A nanobody against a Crp-type helix-turn-helix domain

A leucine one place from the target's C-terminus is the most distinctive residue of this site, a hydrophobic side chain on a short strand beside a helix. The target is an HTH Crp-type domain-containing protein from Eubacteriales, possibly just one domain of it, and the binder is a nanobody. The structures and outcomes here all come from computational prediction, with nothing measured.

Target: MLNIVSMKNISLTQKIEFTSKRTTREKLLAYLATEAKKSGSSHFCIPFNRQELADYLSVERSAMSAELSKLRDDGVLKFHKNQFDLL

Starting nanobody: QVQLQQSGGGLVQAGGSLRLSCAASGRTSSIHNMGWFRQAPGKEREFVGGIRLIVDFPTYADSVRGRFTISRDDAKATVYLQMNSLKPEDTAVYYCATISRGGRPDREEDADIWGQGTQVTVSS

Modelled complex:
């Protein structure tokens, strides 16, 4: 897969691979996408409570909760406890 | 506003493949979900497949599952429908559409902006 950094005179693929941002939002979305694909459904459960998930993703729990609230408010997903619905 | 430009399509023999493109322009960051629909002559438009873009989660109608694949190129704001192992019954006009916020990609009534349509004809 080719990743491109916007700087003019460098190998963009290598820069993106070494400096890729992995924000709390990006880690969270990547995880939820993987779980949805494993379940084959837009409605699924995860095997973690919020603290366990934050630890698993190596993110701050408060930041993760804020991102979940933003995703819900944007109409991207719903959740209750460990159950998620992709909208 | 968002506009959708479709390309691809055409005539292919059974067993063949085609890739349809749906390129979005305008405020593309507002697009959360995209759907693909098709309408054969004399039939109602039916769901083919869709994708929830933020979560990167595709879904497919049973009739095309395993044969059709949705992919995307975010740099081009384009969604693709790769159609493999085509059958004569896949002959139809294919449409891409954005899905209203909170809507489902598999519900035609939730579609907001439609592409212009692309004819796919599969000869046996």
């Amino acid at each position: 897969m080719l990743n491109i950094v916007s700087m003019k005179n460098i190998s963009l693929t290598q820069k993106i691979e070494f400096t890729s941002k992995r924000t709390t939002r990006e880690k969270l979305l990547a995880y939820l996408a993987t779980e949805a694909k494993k379940s084959g459904s837009s409605h699924f459960c995860i095997p973690f409570n919020r603290q366990e998930l934050a630890d698993y993703l190596s993110v701050e729990r408060s930041a993760m909760s804020a991102e979940l609230s933003k995703l819900r408010d944007d109409g991207v997903l719903k959740f209750h406890k460990n159950q998620f619905d992709l909208l | 506003q968002v506009q959708l430009q479709q390309s691809g399509g055409g005539l292919v023999q059974a067993g063949g493949s085609l890739r349809l493109s749906c390129a979005a322009s305008g405020r593309t960051s507002s697009i959360h979900n995209m759907g693909w629909f098709r309408q054969a002559p004399g039939k109602e438009r039916e769901f083919v497949g869709g994708i929830r873009l933020i979560v990167d989660f595709p879904t497919y109608a049973d009739s095309v599952r395993g044969r059709f694949t949705i992919s995307r190129d975010d740099a081009k704001a384009t969604v693709y429908l790769q159609m493999n192992s085509l059958k004569p019954e896949d002959t139809a006009v294919y449409y891409c559409a954005t899905i209203s916020r909170g809507g489902r990609p598999d519900r035609e009534e939730d579609a907001d902006i439609w592409g212009q349509g692309t004819q796919v004809t599969v000869s046996s």

Numbering runs sequentially along each chain, without an antibody scheme. That leucine is the target's Leu86, and the binder's CDR2 gathers around it with Arg52, Val55 and Phe57. Each round mutates the baseline, the best design so far. Mutated residues are always the binder's, and the partners they touch are the target's.

Round 1 combines F57P in CDR2 with G103E in CDR3. Phe57 lies against Ala36, Lys37, Ser41, Ser42 and Leu86, while Gly103 grazes Leu87. Predicted association with the target is disfavored relative to the baseline. No reliable pose emerges. Proline probably cannot cover the ring's patch, though the glutamate may also cost something.

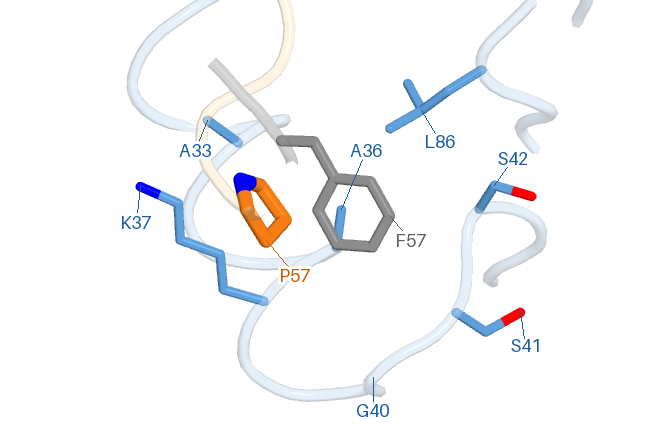
F57P laid onto the baseline pose near the target's Ala36, Lys37 and Leu86, with the old side chain gray, the new one orange and target residues blue. Only one of the repeated predictions is pictured each time, with dashes for its possible hydrogen bonds; only those that persist from model to model count as bonds in the text.

Round 2 tries G103A alone, adding a methyl group where the glycine brushes Leu87. This binder is predicted to underperform the baseline, and its placement is uncertain. The loop may need a backbone shape that only glycine adopts easily.

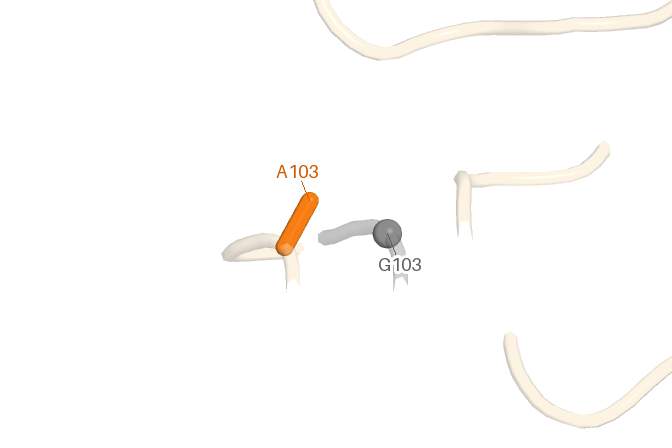
G103A, with no target residue close enough to draw.

Round 3 pairs N33E in CDR1 with I54V in CDR2. Asn33 just reaches Leu87, and Ile54 rests on Leu29 and Val76. What the pair does, in the model, is reduce binding. There is no dependable pose, but valine could underfill the hydrophobic patch, or glutamate could be repelled by the target's terminal carboxylate.

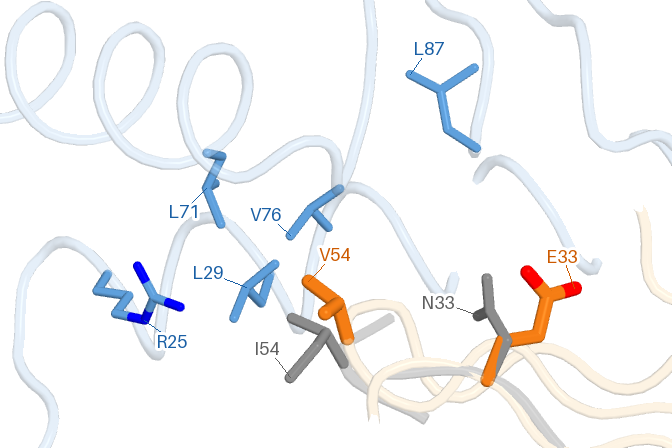
N33E and I54V laid onto the baseline pose near the target's Leu29, Val76 and Leu87.

Round 4 makes R52D and D56Y, both in CDR2. Arg52 leans on Leu86 and hydrogen-bonds to the backbone of Leu86 and Leu87, whereas Asp56 skims Lys37. Per the model, the pair probably impairs recognition. The docking is unresolved. Aspartate has neither arginine's reach nor its hydrogen-bond donors, making R52D the likelier cause.

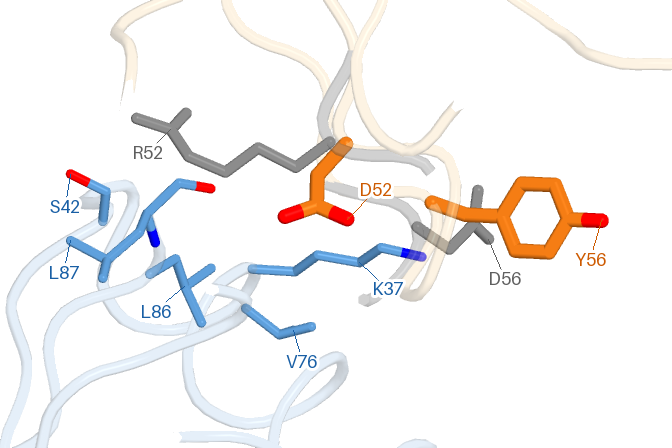
R52D and D56Y laid onto the baseline pose near the target's Lys37, Leu86 and Leu87.

Round 5 brings R52G and F57Y, removing the side chain that holds the target's tail and adding a hydroxyl to the ring beside Ala36 and Leu86. The variant is predicted to be a weaker binder than the baseline. It finds no convincing pose. I suspect the lost arginine, the more drastic change, but the effects cannot be separated.

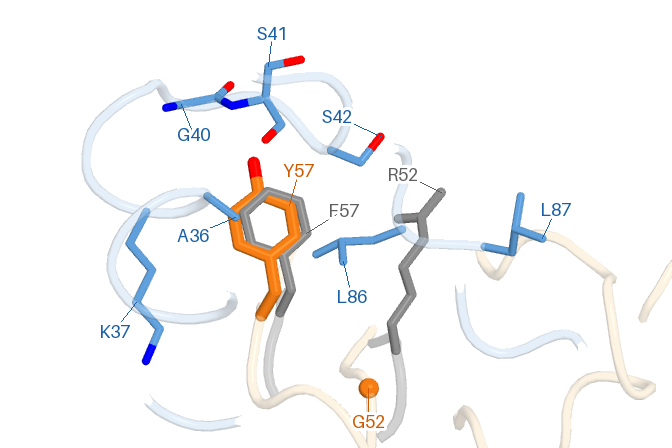
R52G and F57Y near the target's Ala36, Ser42, Leu86 and Leu87.

Round 6 combines F57E with G103V, replacing the ring that spans Ala36 to Leu86 and the glycine near Leu87. In a word, the prediction is worse. The complex is poorly defined. Glutamate plausibly pays for burying a charge, even with Lys37 nearby, and valine may strain CDR3.

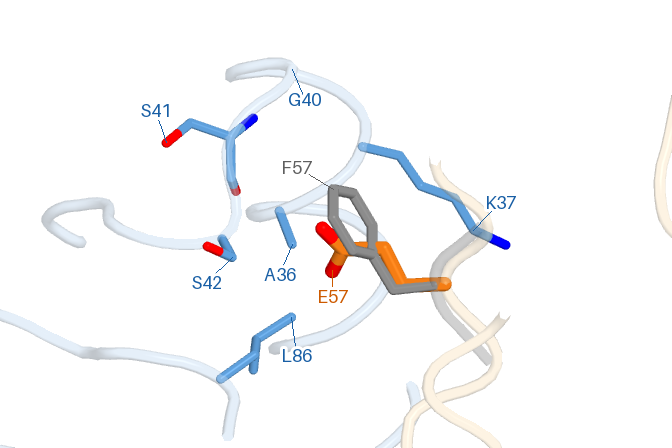
F57E laid onto the baseline pose near the target's Ala36, Lys37 and Leu86.

Round 7 makes G102R alone, at a CDR3 glycine with no steady partner. Computed association is less favorable than for the baseline. No trustworthy pose results, and the contacts offer no explanation.

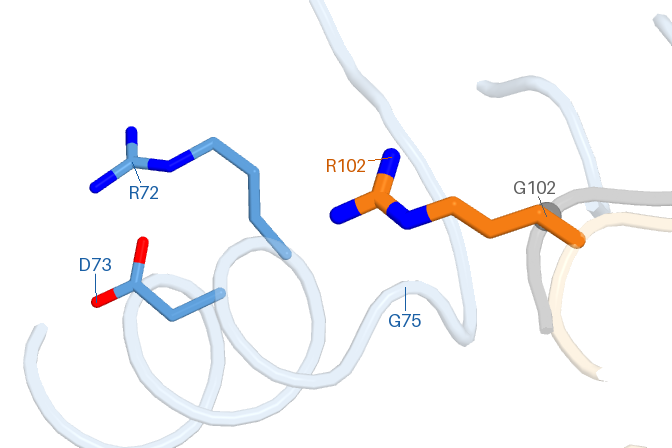
G102R near the target's Arg72, Asp73 and Gly75.

Round 8 pairs I54L with D56M. Ile54 sits on Leu29 and Val76, and Asp56 lightly touches Lys37. In the prediction, this binder falls short of the baseline, without settling on the target. Leucine matches isoleucine in size but branches differently, so shape may matter, although the methionine could be responsible.

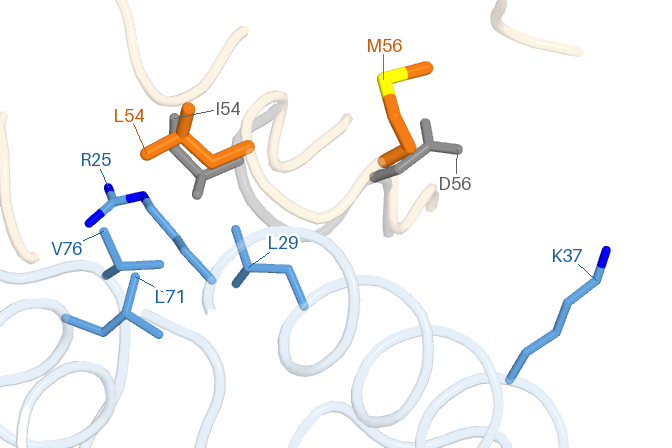
I54L and D56M near the target's Leu29, Lys37 and Val76.

Round 9 tries I54L with N33Y, again changing the contact with Leu29 and Val76, along with the asparagine at the edge of Leu87. The predicted effect is basically to reduce binding. The pose is again uncertain. Leucine is the common factor, but tyrosine might also crowd the target's tail.

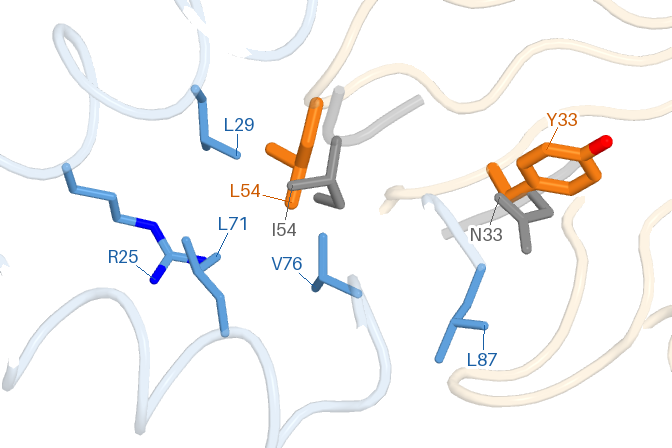
N33Y and I54L near the target's Leu29, Val76 and Leu87.

Round 10 makes R52S and R101S. Both arginines bond to target backbone, Arg52 at Leu86 and Leu87, and CDR3's Arg101 at Asp74. The model suggests that recognition probably suffers. It cannot place the binder with confidence, and serine is presumably too short to keep either link.

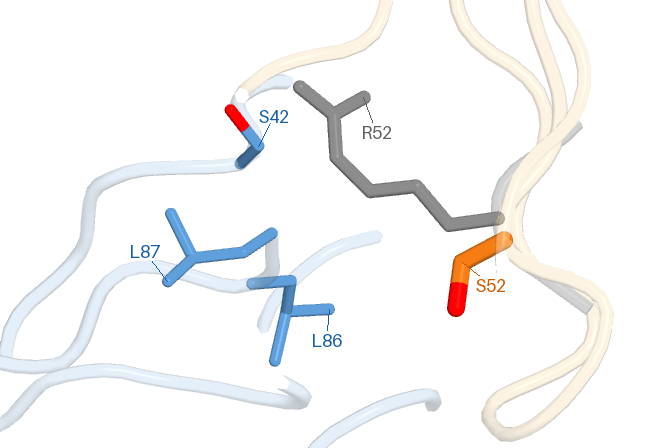
R52S near the target's Ser42, Leu86 and Leu87.

Round 11 combines P58T in CDR2 with D110N in CDR3, where neither original residue has a steady target contact. The variant is predicted to be a stronger binder, and it becomes the baseline. The new residues make no steady contact either, so any benefit is likely indirect, perhaps from freeing the backbone beside Phe57 or removing a negative charge.

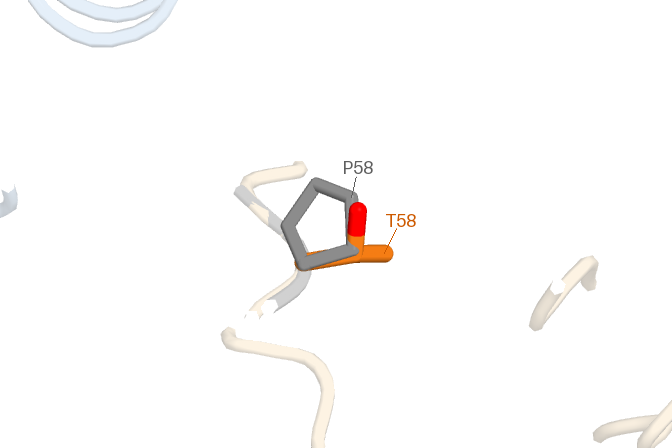
P58T, with no target residue close enough to draw.

Round 12 makes I54Y and V55A in CDR2. Ile54 covers Leu29 and Val76, and Val55 now nestles against the target's Ala33 and Leu86. My summary of the prediction is much worse. No credible pose remains. Tyrosine may overfill one hydrophobic spot while alanine leaves the next underfilled.

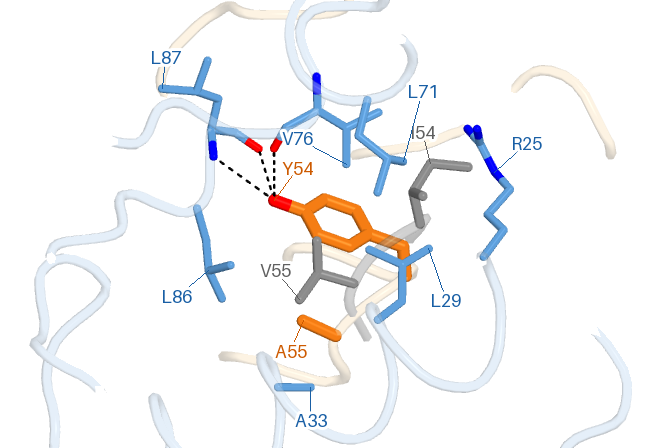
I54Y and V55A near the target's Leu29, Ala33, Val76 and Leu86.

Round 13 pairs N33L with I54L, replacing the asparagine that brushes Leu87 and the isoleucine on Leu29 and Val76. Modelled association is strongly disfavored relative to the baseline. The docking is unreliable. Every variant carrying I54L has lost ground, which suggests a preference for isoleucine, though the mutation is never tested alone.

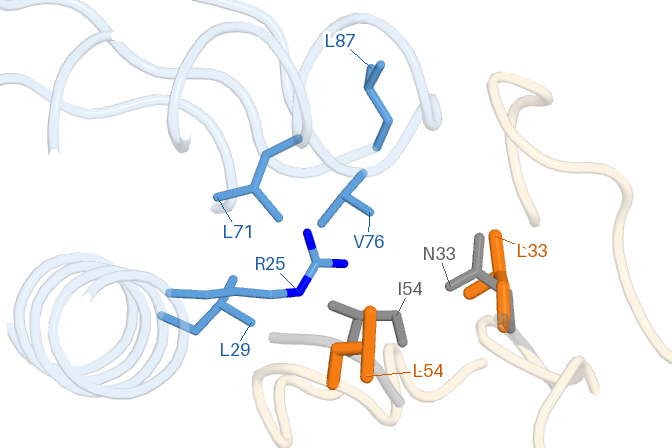
N33L and I54L near the target's Leu29, Val76 and Leu87.

Round 14 combines F57Y with R104L in CDR3. Phe57 holds its patch from Ala36 to Leu86, and Arg104 only grazes Ser42. This binder is predicted to underperform the baseline by a wide margin. Tyr57 keeps the ring's contacts except Ser41, and Leu104 has no steady partner. Such small contact changes do not explain so large a drop.

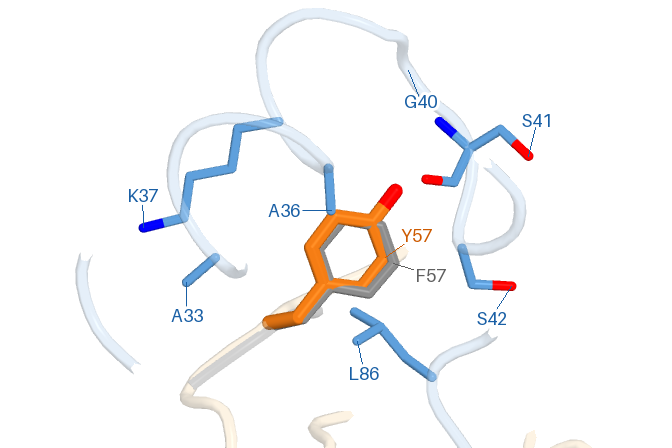
F57Y near the target's Ala36, Lys37, Ser42 and Leu86.

Round 15 makes D106E alone, lengthening a CDR3 side chain that has no steady target contact. What it does, computationally, is boost binding greatly, and it joins the baseline. Glu106 stays off the target too, but the binder's Arg104 gains a salt bridge to Asp85 and a hydrogen bond to the Leu86 backbone, while Arg101 loses its bond to Asp74. I infer that the extra methylene shifts CDR3 and presents Arg104 to the terminal strand.

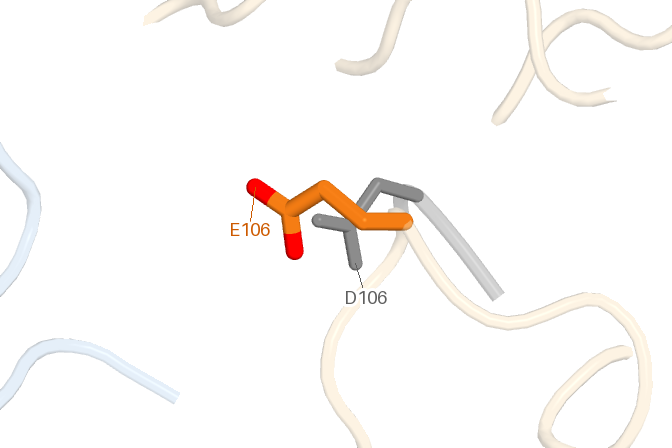
D106E, with no target residue close enough to draw.

Round 16 pairs D56F with F57Y. Asp56 skims the target's Ala33 and Lys37, and Phe57 lies on Ala36, Lys37, Ser41, Ser42 and Leu86. Per the model, the pair probably enhances recognition, and both are carried forward. Phe56 merely brushes Ala33. Tyr57 gives up Lys37 but adds hydrogen bonds to the backbone of Gly40 and Ser41. Elsewhere, the binder's Val55 reaches Leu32 and its Arg104 settles against Leu87.

The hydroxyl offers a plausible reason, though Phe56 may share the credit. The earlier F57Y variants each lacked Arg52 or Arg104 and predated Glu106, so tyrosine's value may depend on its surroundings.

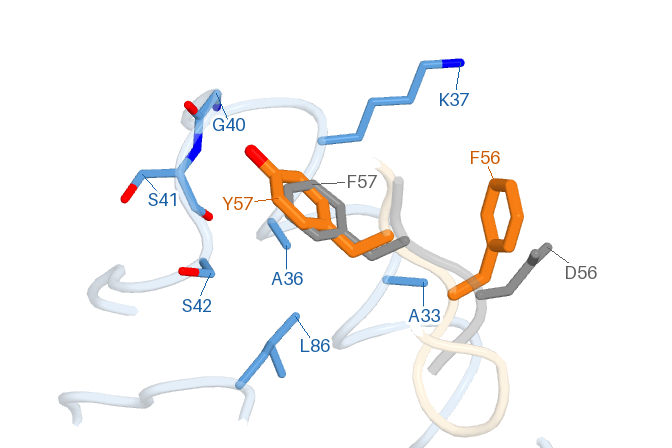
D56F and F57Y near the target's Ala33, Gly40, Ser41 and Leu86.

Round 17 makes F56Y and R104L. Phe56 grazes the target's Ala33. Arg104 pairs with Asp85, bonds to the Leu86 backbone and rests on Leu87, despite the like charge of Lys78 nearby. The variant is predicted to be a weaker binder than the baseline. Tyr56 keeps the light contact, but Leu104 holds nothing steadily. The binder's Arg52 also loses its bond to Leu86, and Arg101's restored bond to Asp74 does not appear to compensate. Losing Arg104 is the likelier cause, since leucine can supply neither charge nor side-chain hydrogen bonds.

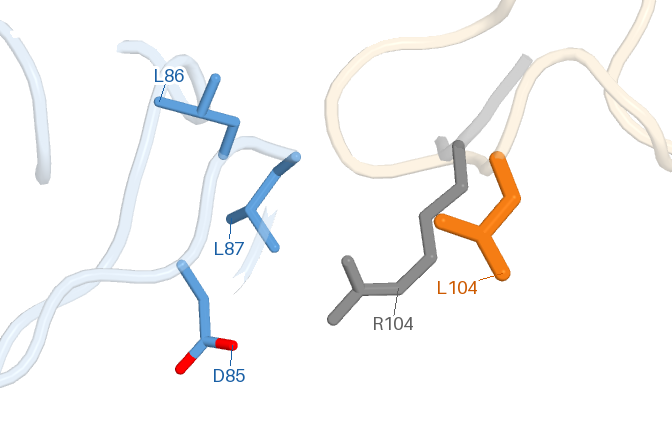
R104L near the target's Asp85, Leu86 and Leu87.

The best design overall comes from round 16 and carries D56F, F57Y, P58T, D106E and D110N. It is predicted to bind far better than the start, with a confidently modelled interface.

Final nanobody: QVQLQQSGGGLVQAGGSLRLSCAASGRTSSIHNMGWFRQAPGKEREFVGGIRLIVFYTTYADSVRGRFTISRDDAKATVYLQMNSLKPEDTAVYYCATISRGGRPEREENADIWGQGTQVTVSS

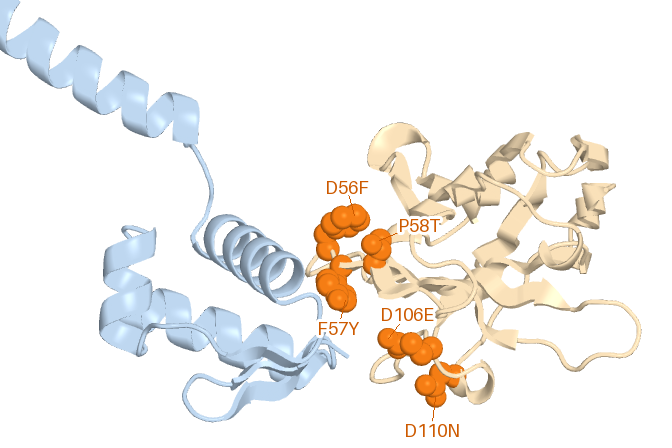
The whole final complex, with the target pale blue, the binder pale orange and the side chains that differ from the start as orange spheres.

The predictions favor a binder that grips the target's tail with hydrogen-bond donors and covers the neighboring surface with well-fitted hydrophobic groups. Arg52 and Arg104 supply long, positive side chains for the backbone at Leu86 and Leu87 and the charge of Asp85, and Asn33 adds a bond to the Leu87 backbone. Branched Ile54 suits Leu29 and Val76, while Val55 fits Leu32, Ala33 and Leu86. Position 57 seems to need an aromatic ring, with tyrosine also reaching the Gly40 and Ser41 backbone when accompanied by Phe56.

Away from the contacts, the predictions favor Glu106, the pairing of Thr58 with Asn110, and keeping Gly102 and Gly103. They argue against shortening Arg52 or Arg104, reshaping Ile54, or putting proline or an acid at 57, though that evidence comes from paired mutations.